# Side-chain substitutions in a minibinder against a cyclin-dependent kinase regulatory subunit

The target was a eukaryotic cyclin-dependent kinase regulatory subunit, a small protein that associates with cell-cycle kinases.

Target sequence: MSGRPEVNYSDKYYDSEFEYRHVIITPEMIKMLPKDETHLTGEPRPLLSEFQWRSMGVQQSRGWEHYLWHKPSPEVLLFRRPINYQQMIDAQQAAQAQIVAPMQ

The binder began as a helical miniprotein of 82 residues.

Starting sequence: MSERENAEYYATFLIFMRKAIKYAREIGNDDLVRYLLEMKRKAKEAYERKDYEKLDRLVKELRDNLKHIRKLRKLFRKYFGL

Predicted complex (target, then binder):
């Protein structure tokens, strides 16, 4: 029954600006990653967009960004989110709700 | 090291520890499992206090104590370049 590869989500860890999490993806998901062509192009390996990592099957709440490749472990995606993320979303929603009617 | 570099270092440590604990359990070495879990706890406390020098010392201590175990020596080299 067990033994099937599964996506593993780490506990969160923090610094002064961000909360962090890493996700260990399956071998099948590794095959979906962009190639590292830095040695050919001189450009940094592109990070995954939210659409890309959600499309691959990573399931987590909003606000997470793929921010760094973990070079020793191709199966590991490093994520972070602003530590005040919910406060930022609340402030953005309050600003959008304050629509001033035109004075004519 | 910047806070971003220290967060990456801590992520590397956590990934290493996951694999090391899995191996220790697979071979049935309960003393090693307990040791690894205690080192993980100490590293977590050091990271949370931003005591990055202690975190680095804990990793080096772990390497020195476990280098006689071939599997773990290989994991250290892979993740920490040691």
């Amino acid at each position: 029954m067990s033994g099937r590869p599964e996506v593993n989500y780490s506990d969160k860890y923090y610094d002064s600006e961000f909360e962090y999490r890493h996700v260990i993806i399956t071998p099948e998901m590794i095959k979906m990653l962009p190639k590292d062509e830095t040695h050919l192009t001189g450009e940094p390996r592109p990070l995954l967009s939210e659409f890309q990592w959600r499309s691959m099957g990573v399931q987590q709440s909003r606000g997470w960004e793929h921010y760094l490749w973990h070079k020793p472990s191709p199966e590991v995606l490093l994520f972070r989110r602003p530590i005040n993320y919910q406060q930022m979303i609340d402030a953005q929603q309050a600003a959008q709700a304050q629509i001033v009617a035109p004075m004519q | 090291m910047s806070e971003r570099e220290n967060a990456e270092y801590y992520a590397t440590f956590l990934i290493f520890m996951r694999k090391a604990i899995k191996y220790a359990r697979e071979i049935g070495n309960d003393d090693l499992v307990r040791y690894l879990l205690e080192m993980k706890r100490k590293a977590k406390e050091a990271y949370e206090r931003k005591d990055y020098e202690k975190l680095d010392r804990l990793v080096k201590e772990l390497r020195d104590n476990l280098k006689h175990i071939r599997k773990l020596r290989k994991l250290f080299r892979k993740y920490f370049g040691l």

The target's site comprised strand residues Tyr20, His22, Ile24, Tyr67, Leu68, Val76, Leu78 and Arg80, and loop residues Asn8, Tyr13, Tyr14, Asp15, Ser16, His70, Pro72, Ser73 and Glu75. The binder met it mainly through helix 1, joined by Tyr47 on helix 2 and Tyr79 on helix 4.

All structures and binding changes here came from a model's predictions, not from measurement. Each design carried binder substitutions made on the running best and was compared with it.

## 1. Glu3→Gln and Arg18→His

Computed binding went up with Glu3→Gln and Arg18→His, both in helix 1, and this design became the running best. Gln3 kept the hydrogen bonds to target Ser16 while removing a negative charge beside target Asp15. His18 still touched target Asn8 and Ile24, without arginine's hydrogen bond to Asn8. Relief of repulsion may have helped, but neither substitution could be credited alone.

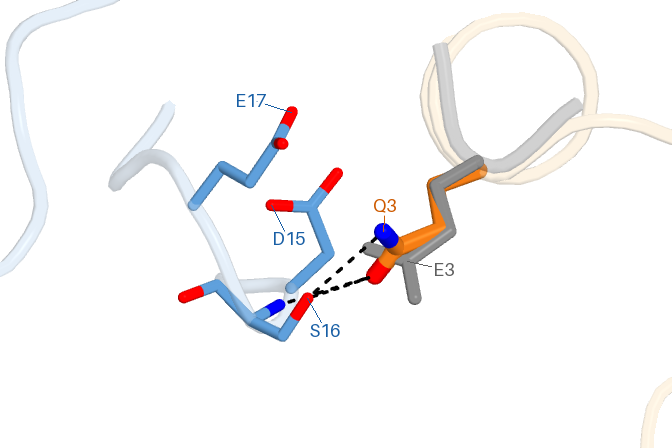
Glu3→Gln near target Asp15, Ser16 and Glu17, with the old side chain gray, the new one orange and target residues blue. Dashes in these pictures mark polar contacts in a single prediction; only those that persist from model to model count as bonds in the text.

## 2. Ile15→Glu and Tyr47→Glu

Ile15→Glu with Tyr47→Glu produced a large predicted loss and was discarded. The model could no longer place the binder reliably. Ile15 had rested against target His22, His70 and Val76, while Tyr47 had met target Tyr13 and Tyr14, hydrogen-bonding to the latter's backbone. Either carboxylate could have been costly on these ring-rich surfaces.

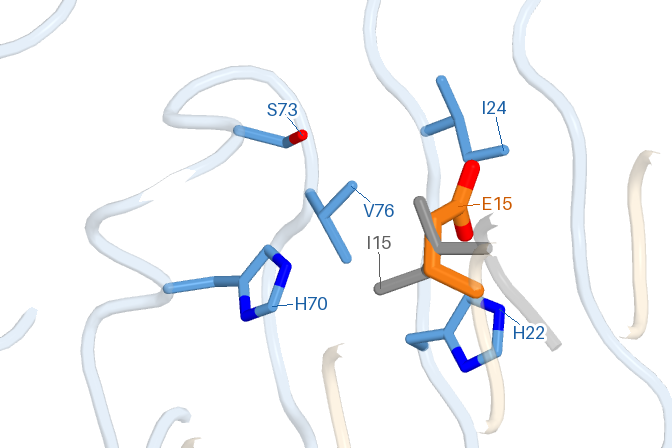
Ile15→Glu with target His22, Ile24, His70, Ser73 and Val76.

## 3. Ala7→Leu and Tyr10→Arg

With Ala7→Leu and Tyr10→Arg in helix 1, predicted binding was much weaker, so neither was kept. Ala7 had lain against target Tyr20, and Tyr10 against target Tyr13. The new arrangement was uncertain, leaving crowding by leucine and loss of the aromatic contact as possible causes.

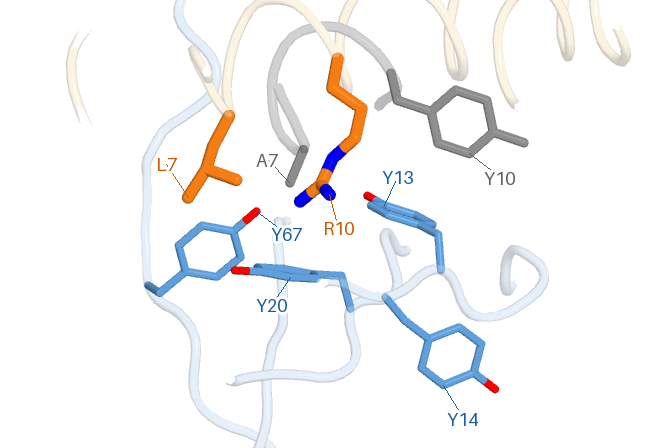
Ala7→Leu and Tyr10→Arg with target Tyr13, Tyr14, Tyr20 and Tyr67.

## 4. Gln3→Arg and Ala11→Glu

Gln3→Arg with Ala11→Glu was computed to be strongly unfavorable and was dropped. No dependable complex emerged. Gln3 had hydrogen-bonded to target Ser16, and Ala11, midway along helix 1, had touched target Tyr13. Putting a larger, charged group against that ring was a plausible cause, though the pairing prevented a firm assignment.

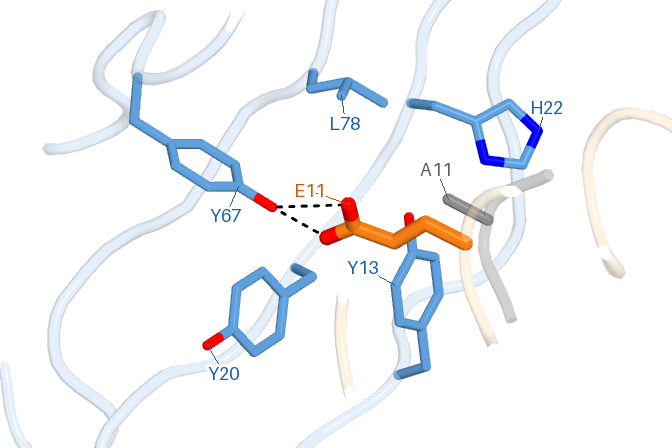
Ala11→Glu with target Tyr13, Tyr20, His22, Tyr67 and Leu78.

## 5. Ala11→Gln and Tyr47→Leu

Computed binding fell sharply with Ala11→Gln and Tyr47→Leu, and the running best stood. Glutamine added bulk without charge beside target Tyr13, while leucine removed the ring and hydroxyl that had faced target Tyr14. The binder's placement was too uncertain to separate their effects.

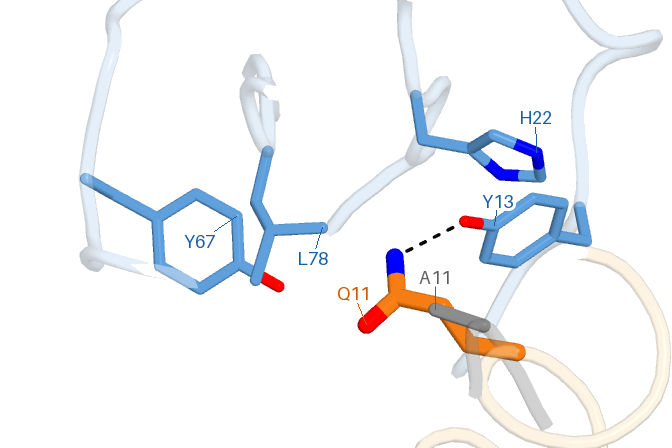
Ala11→Gln with target Tyr13, His22, Tyr67 and Leu78.

## 6. Ala11→Ile

Ala11→Ile alone was predicted to be strongly deleterious and was rejected. The model found no reliable binding arrangement. Since isoleucine is nonpolar, the result suggested that size mattered where alanine's methyl group had met target Tyr13.

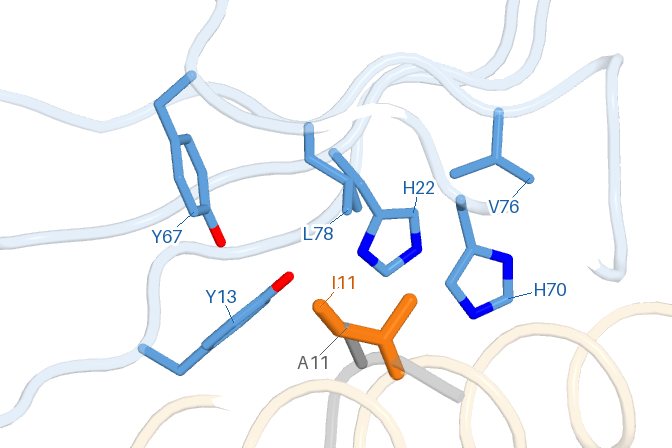
Ala11→Ile with target Tyr13, His22, Tyr67, His70, Val76 and Leu78.

## 7. Ala11→Val

Ala11→Val gave a large predicted loss and was not retained. Valine still touched target Tyr13, but binder Thr12 lost its packing against target His70, and binder Lys78 gained a hydrogen bond to the backbone of target Pro72. Even two extra methyl groups apparently disturbed how the binder sat.

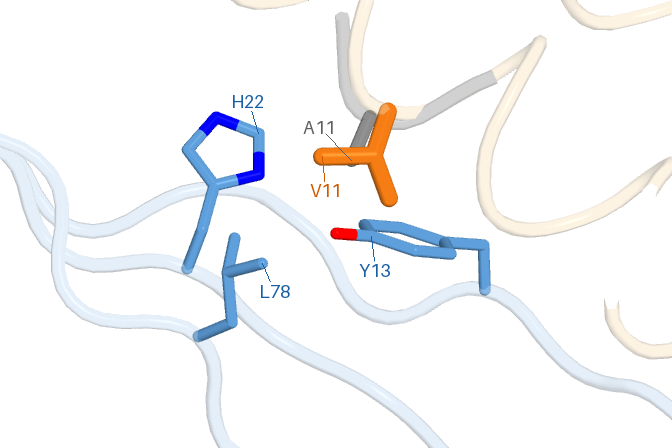
Ala11→Val with target Tyr13, His22 and Leu78.

## 8. Ala11→Leu

Predicted binding was far weaker with Ala11→Leu, so alanine stayed. The complex could not be modelled with confidence. Leucine suits helices and lacks the β-branch of valine and isoleucine, making limited room near target Tyr13 the simplest explanation for the whole series.

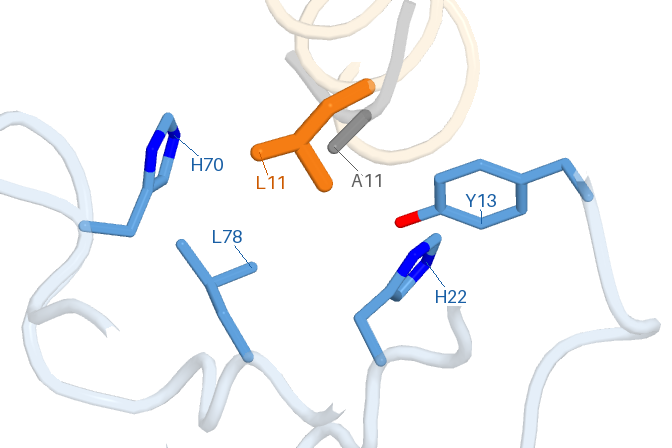
Ala11→Leu with target Tyr13, His22, His70 and Leu78.

## 9. Lys19→Tyr

Lys19→Tyr in helix 1 was predicted to be beneficial and entered the running best. Lysine's salt bridge with target Glu75 gave way to a hydrogen bond from tyrosine. Exposed salt bridges often contribute little because water competes for both charges, and the less flexible tyrosine may have engaged the carboxylate at lower cost.

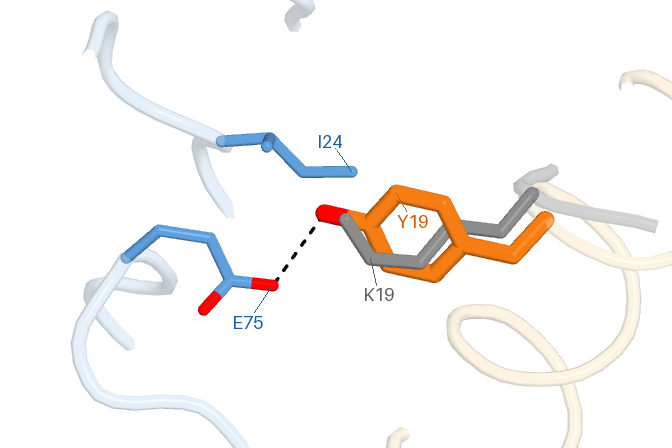
Lys19→Tyr with target Ile24 and Glu75.

## 10. Glu8→Asp

Glu8→Asp in helix 1 left computed binding about the same and was not adopted. The shorter acid exchanged contact with target Leu68 for a hydrogen bond to target Tyr67. Elsewhere, binder Lys78 settled against target Pro72, while binder Thr12 lost its packing against target His70. These changes may have cancelled.

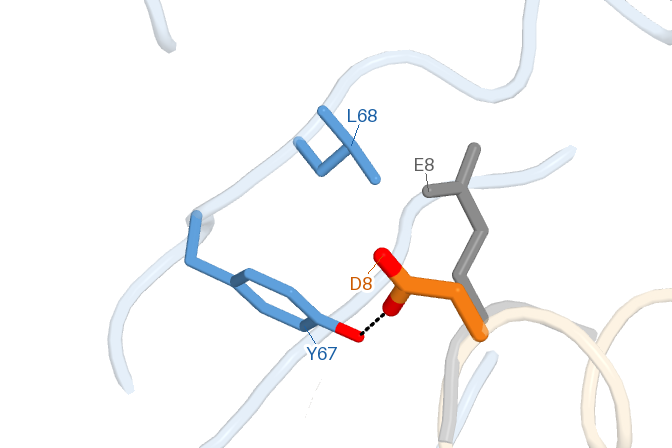
Glu8→Asp with target Tyr67 and Leu68.

## 11. Tyr79→Trp

Tyr79→Trp in helix 4 was computed to be highly unfavorable and was set aside. Tyrosine had lain against target His70 and Pro72 and hydrogen-bonded to target Ser73. Tryptophan touched Pro72 and Ser73 but lost both the His70 contact and the hydrogen bond, suggesting that this loop suited tyrosine's shape and hydroxyl.

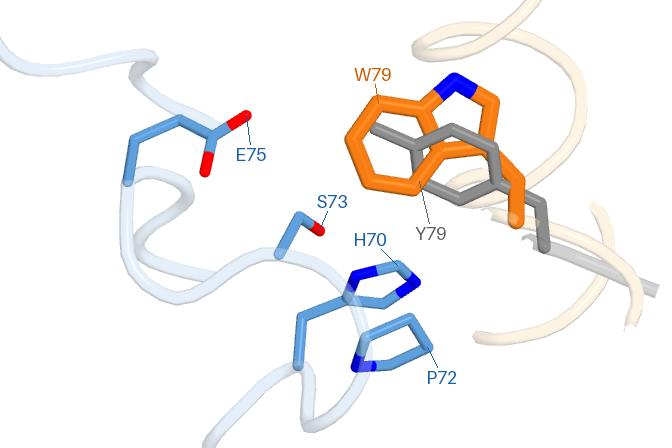
Tyr79→Trp with target His70, Pro72, Ser73 and Glu75.

## 12. Gln3→Arg

Gln3→Arg alone was predicted to be neutral, and glutamine remained. Arginine formed a salt bridge with target Glu17 and still hydrogen-bonded to target Ser16, but no longer to its backbone. This tolerance pointed to Ala11→Glu as the likely cause of the loss in design 4.

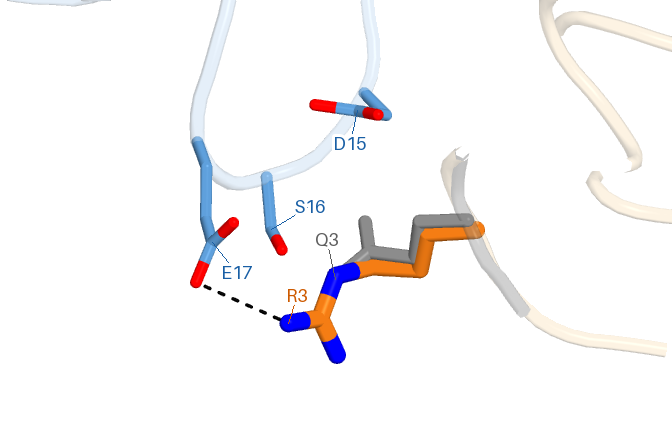
Gln3→Arg with target Asp15, Ser16 and Glu17.

## 13. Lys78→Ala

Lys78→Ala in helix 4 brought a predicted gain and was carried into the running best. Both side chains only grazed target Pro72, so the contacts did not explain the result. Alanine's preference for helices may have steadied the segment bearing binder Tyr79.

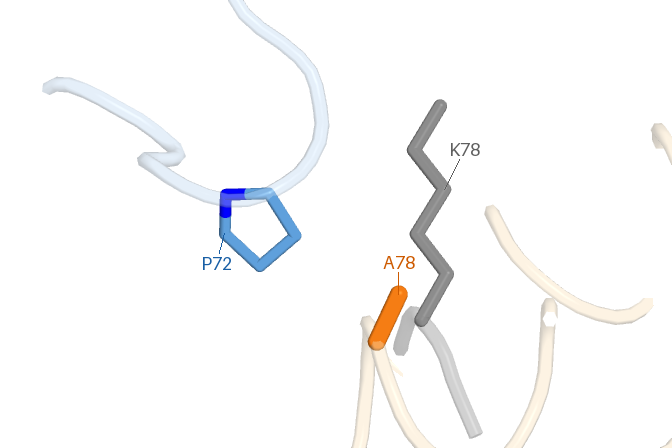
Lys78→Ala with target Pro72.

## 14. Arg4→Tyr and Ala78→Met

Computed binding went down with Arg4→Tyr and Ala78→Met, and both were discarded. In helix 1, Tyr4 removed a positive charge near target Arg80 but only brushed target Tyr20. Met78, like alanine, scarcely reached target Pro72. Neither built substantial contact, and the source of the loss remained unclear.

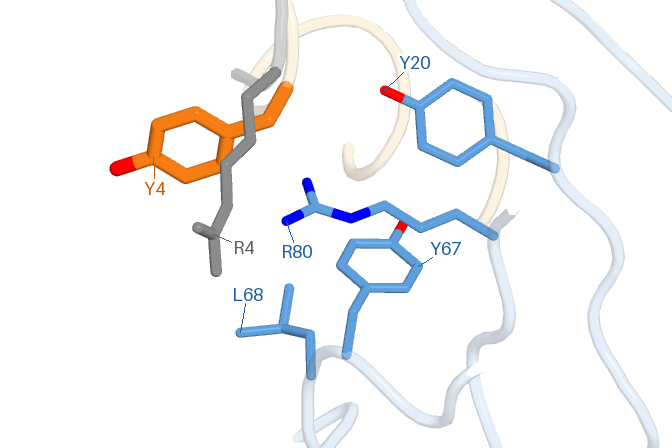
Arg4→Tyr with target Tyr20, Tyr67, Leu68 and Arg80.

## 15. Gln3→Asn

Gln3→Asn made little difference to predicted binding and was not kept. The shorter amide retained contact with target Asp15 and hydrogen bonding to target Ser16, though not to its backbone. Binder Tyr47 also gained contact with target Tyr13. The backbone bond thus appeared dispensable.

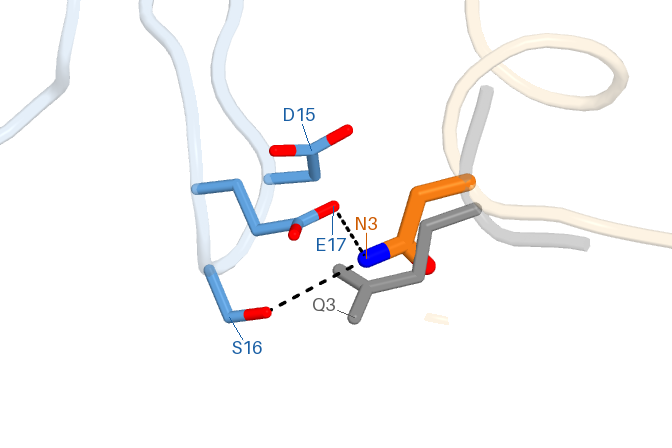
Gln3→Asn with target Asp15, Ser16 and Glu17.

## 16. His18→Val

Predicted binding was weaker with His18→Val, so histidine stayed. Both residues touched target Ile24, and the contacts alone offered no explanation. Valine may have covered that nonpolar side chain less well than the flat imidazole ring.

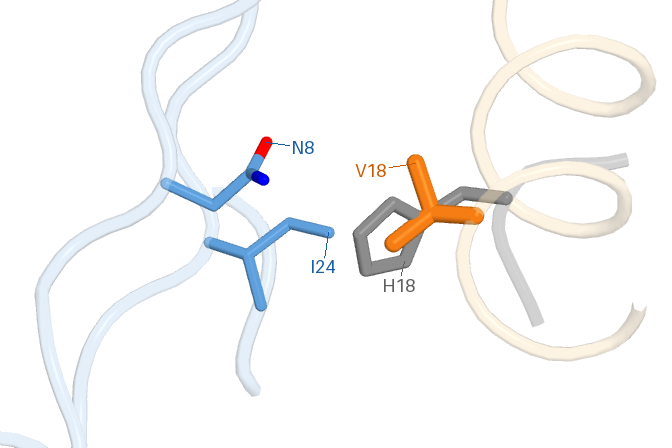
His18→Val with target Asn8 and Ile24.

## 17. His18→Arg

His18→Arg, restoring the starting residue, caused a large predicted loss and was rejected. Arginine touched target Asn8 and gave up Ile24, consistent with a preference for a compact ring over a long, charged chain. Histidine had therefore probably contributed to design 1, although the binder had since changed elsewhere.

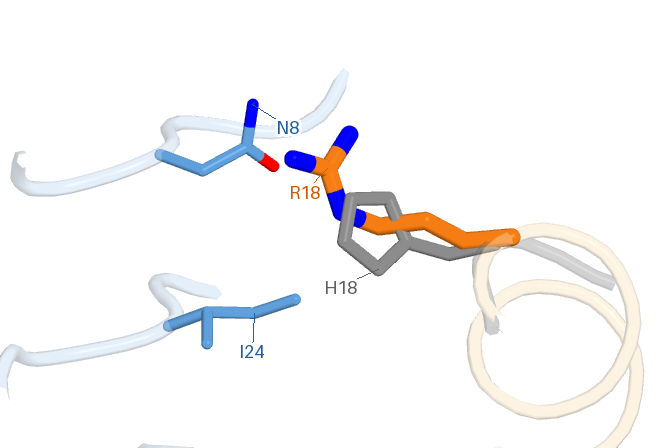
His18→Arg with target Asn8 and Ile24.

## 18. Ala7→Gln and Tyr47→Phe

Computed binding dropped steeply with Ala7→Gln and Tyr47→Phe, and neither was retained. Gln7 kept contact with target Tyr20 and added a hydrogen bond to it. Phe47, lacking the hydroxyl, lost target Tyr14 and its backbone hydrogen bond, touching target Tyr13 instead. Binder Gln3 also lost its bond to the backbone of target Ser16. Either added bulk or the missing hydroxyl could have been responsible.

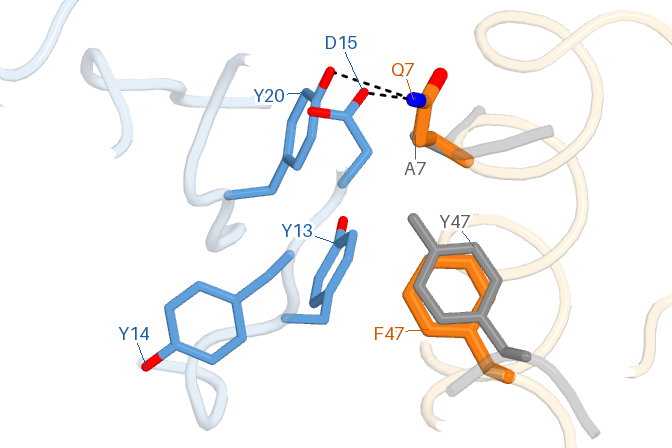
Ala7→Gln and Tyr47→Phe with target Tyr13, Tyr14, Asp15 and Tyr20.

## The resulting binder

The best overall was design 13, carrying Glu3→Gln, Arg18→His, Lys19→Tyr and Lys78→Ala. Its interface was modelled with confidence, and its predicted binding was far stronger than at the start.

Final sequence: MSQRENAEYYATFLIFMHYAIKYAREIGNDDLVRYLLEMKRKAKEAYERKDYEKLDRLVKELRDNLKHIRKLRKLFRAYFGL

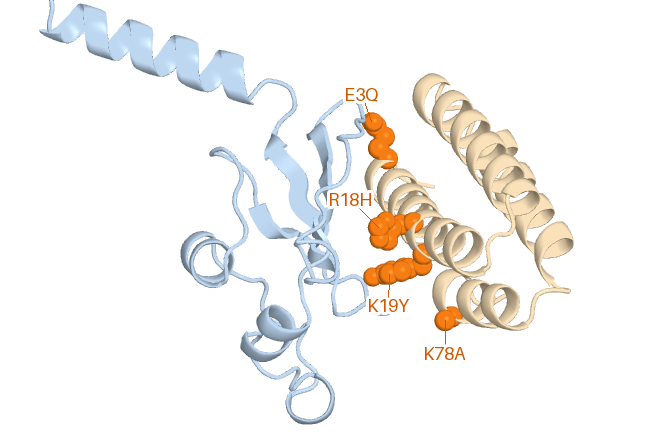
The final complex, with the target pale blue, the binder pale orange and side chains differing from the start as orange spheres.

## What the target wants from a binder

The predictions favored a closely fitting helix 1, above all alanine at binder position 11 against target Tyr13. Every larger residue tried there came with a large predicted loss. They also favored binder His18 against target Ile24, Tyr19 hydrogen-bonded to target Glu75, and Tyr79 against the target loop bearing His70, Pro72 and Ser73. Alanine was preferred to lysine at position 78, for uncertain reasons.

Binder Ala7, Tyr10, Ile15 and Tyr47 supplied further nonpolar and aromatic contacts. They were changed only in pairs of substitutions, always with large predicted losses, so keeping them was prudent, though their individual importance was unresolved. Binder Thr12, hydrogen-bonded to target His70, and Leu14, against target Tyr13 and His22, went untested.

Position 3 accepted glutamine, asparagine or arginine beside the target's acidic Asp15, and position 8 accepted either acid. The substitutions to avoid were added bulk at 11, arginine or valine at 18, and tryptophan at 79. Overall, the predictions favored close fit over extra size or additional salt bridges.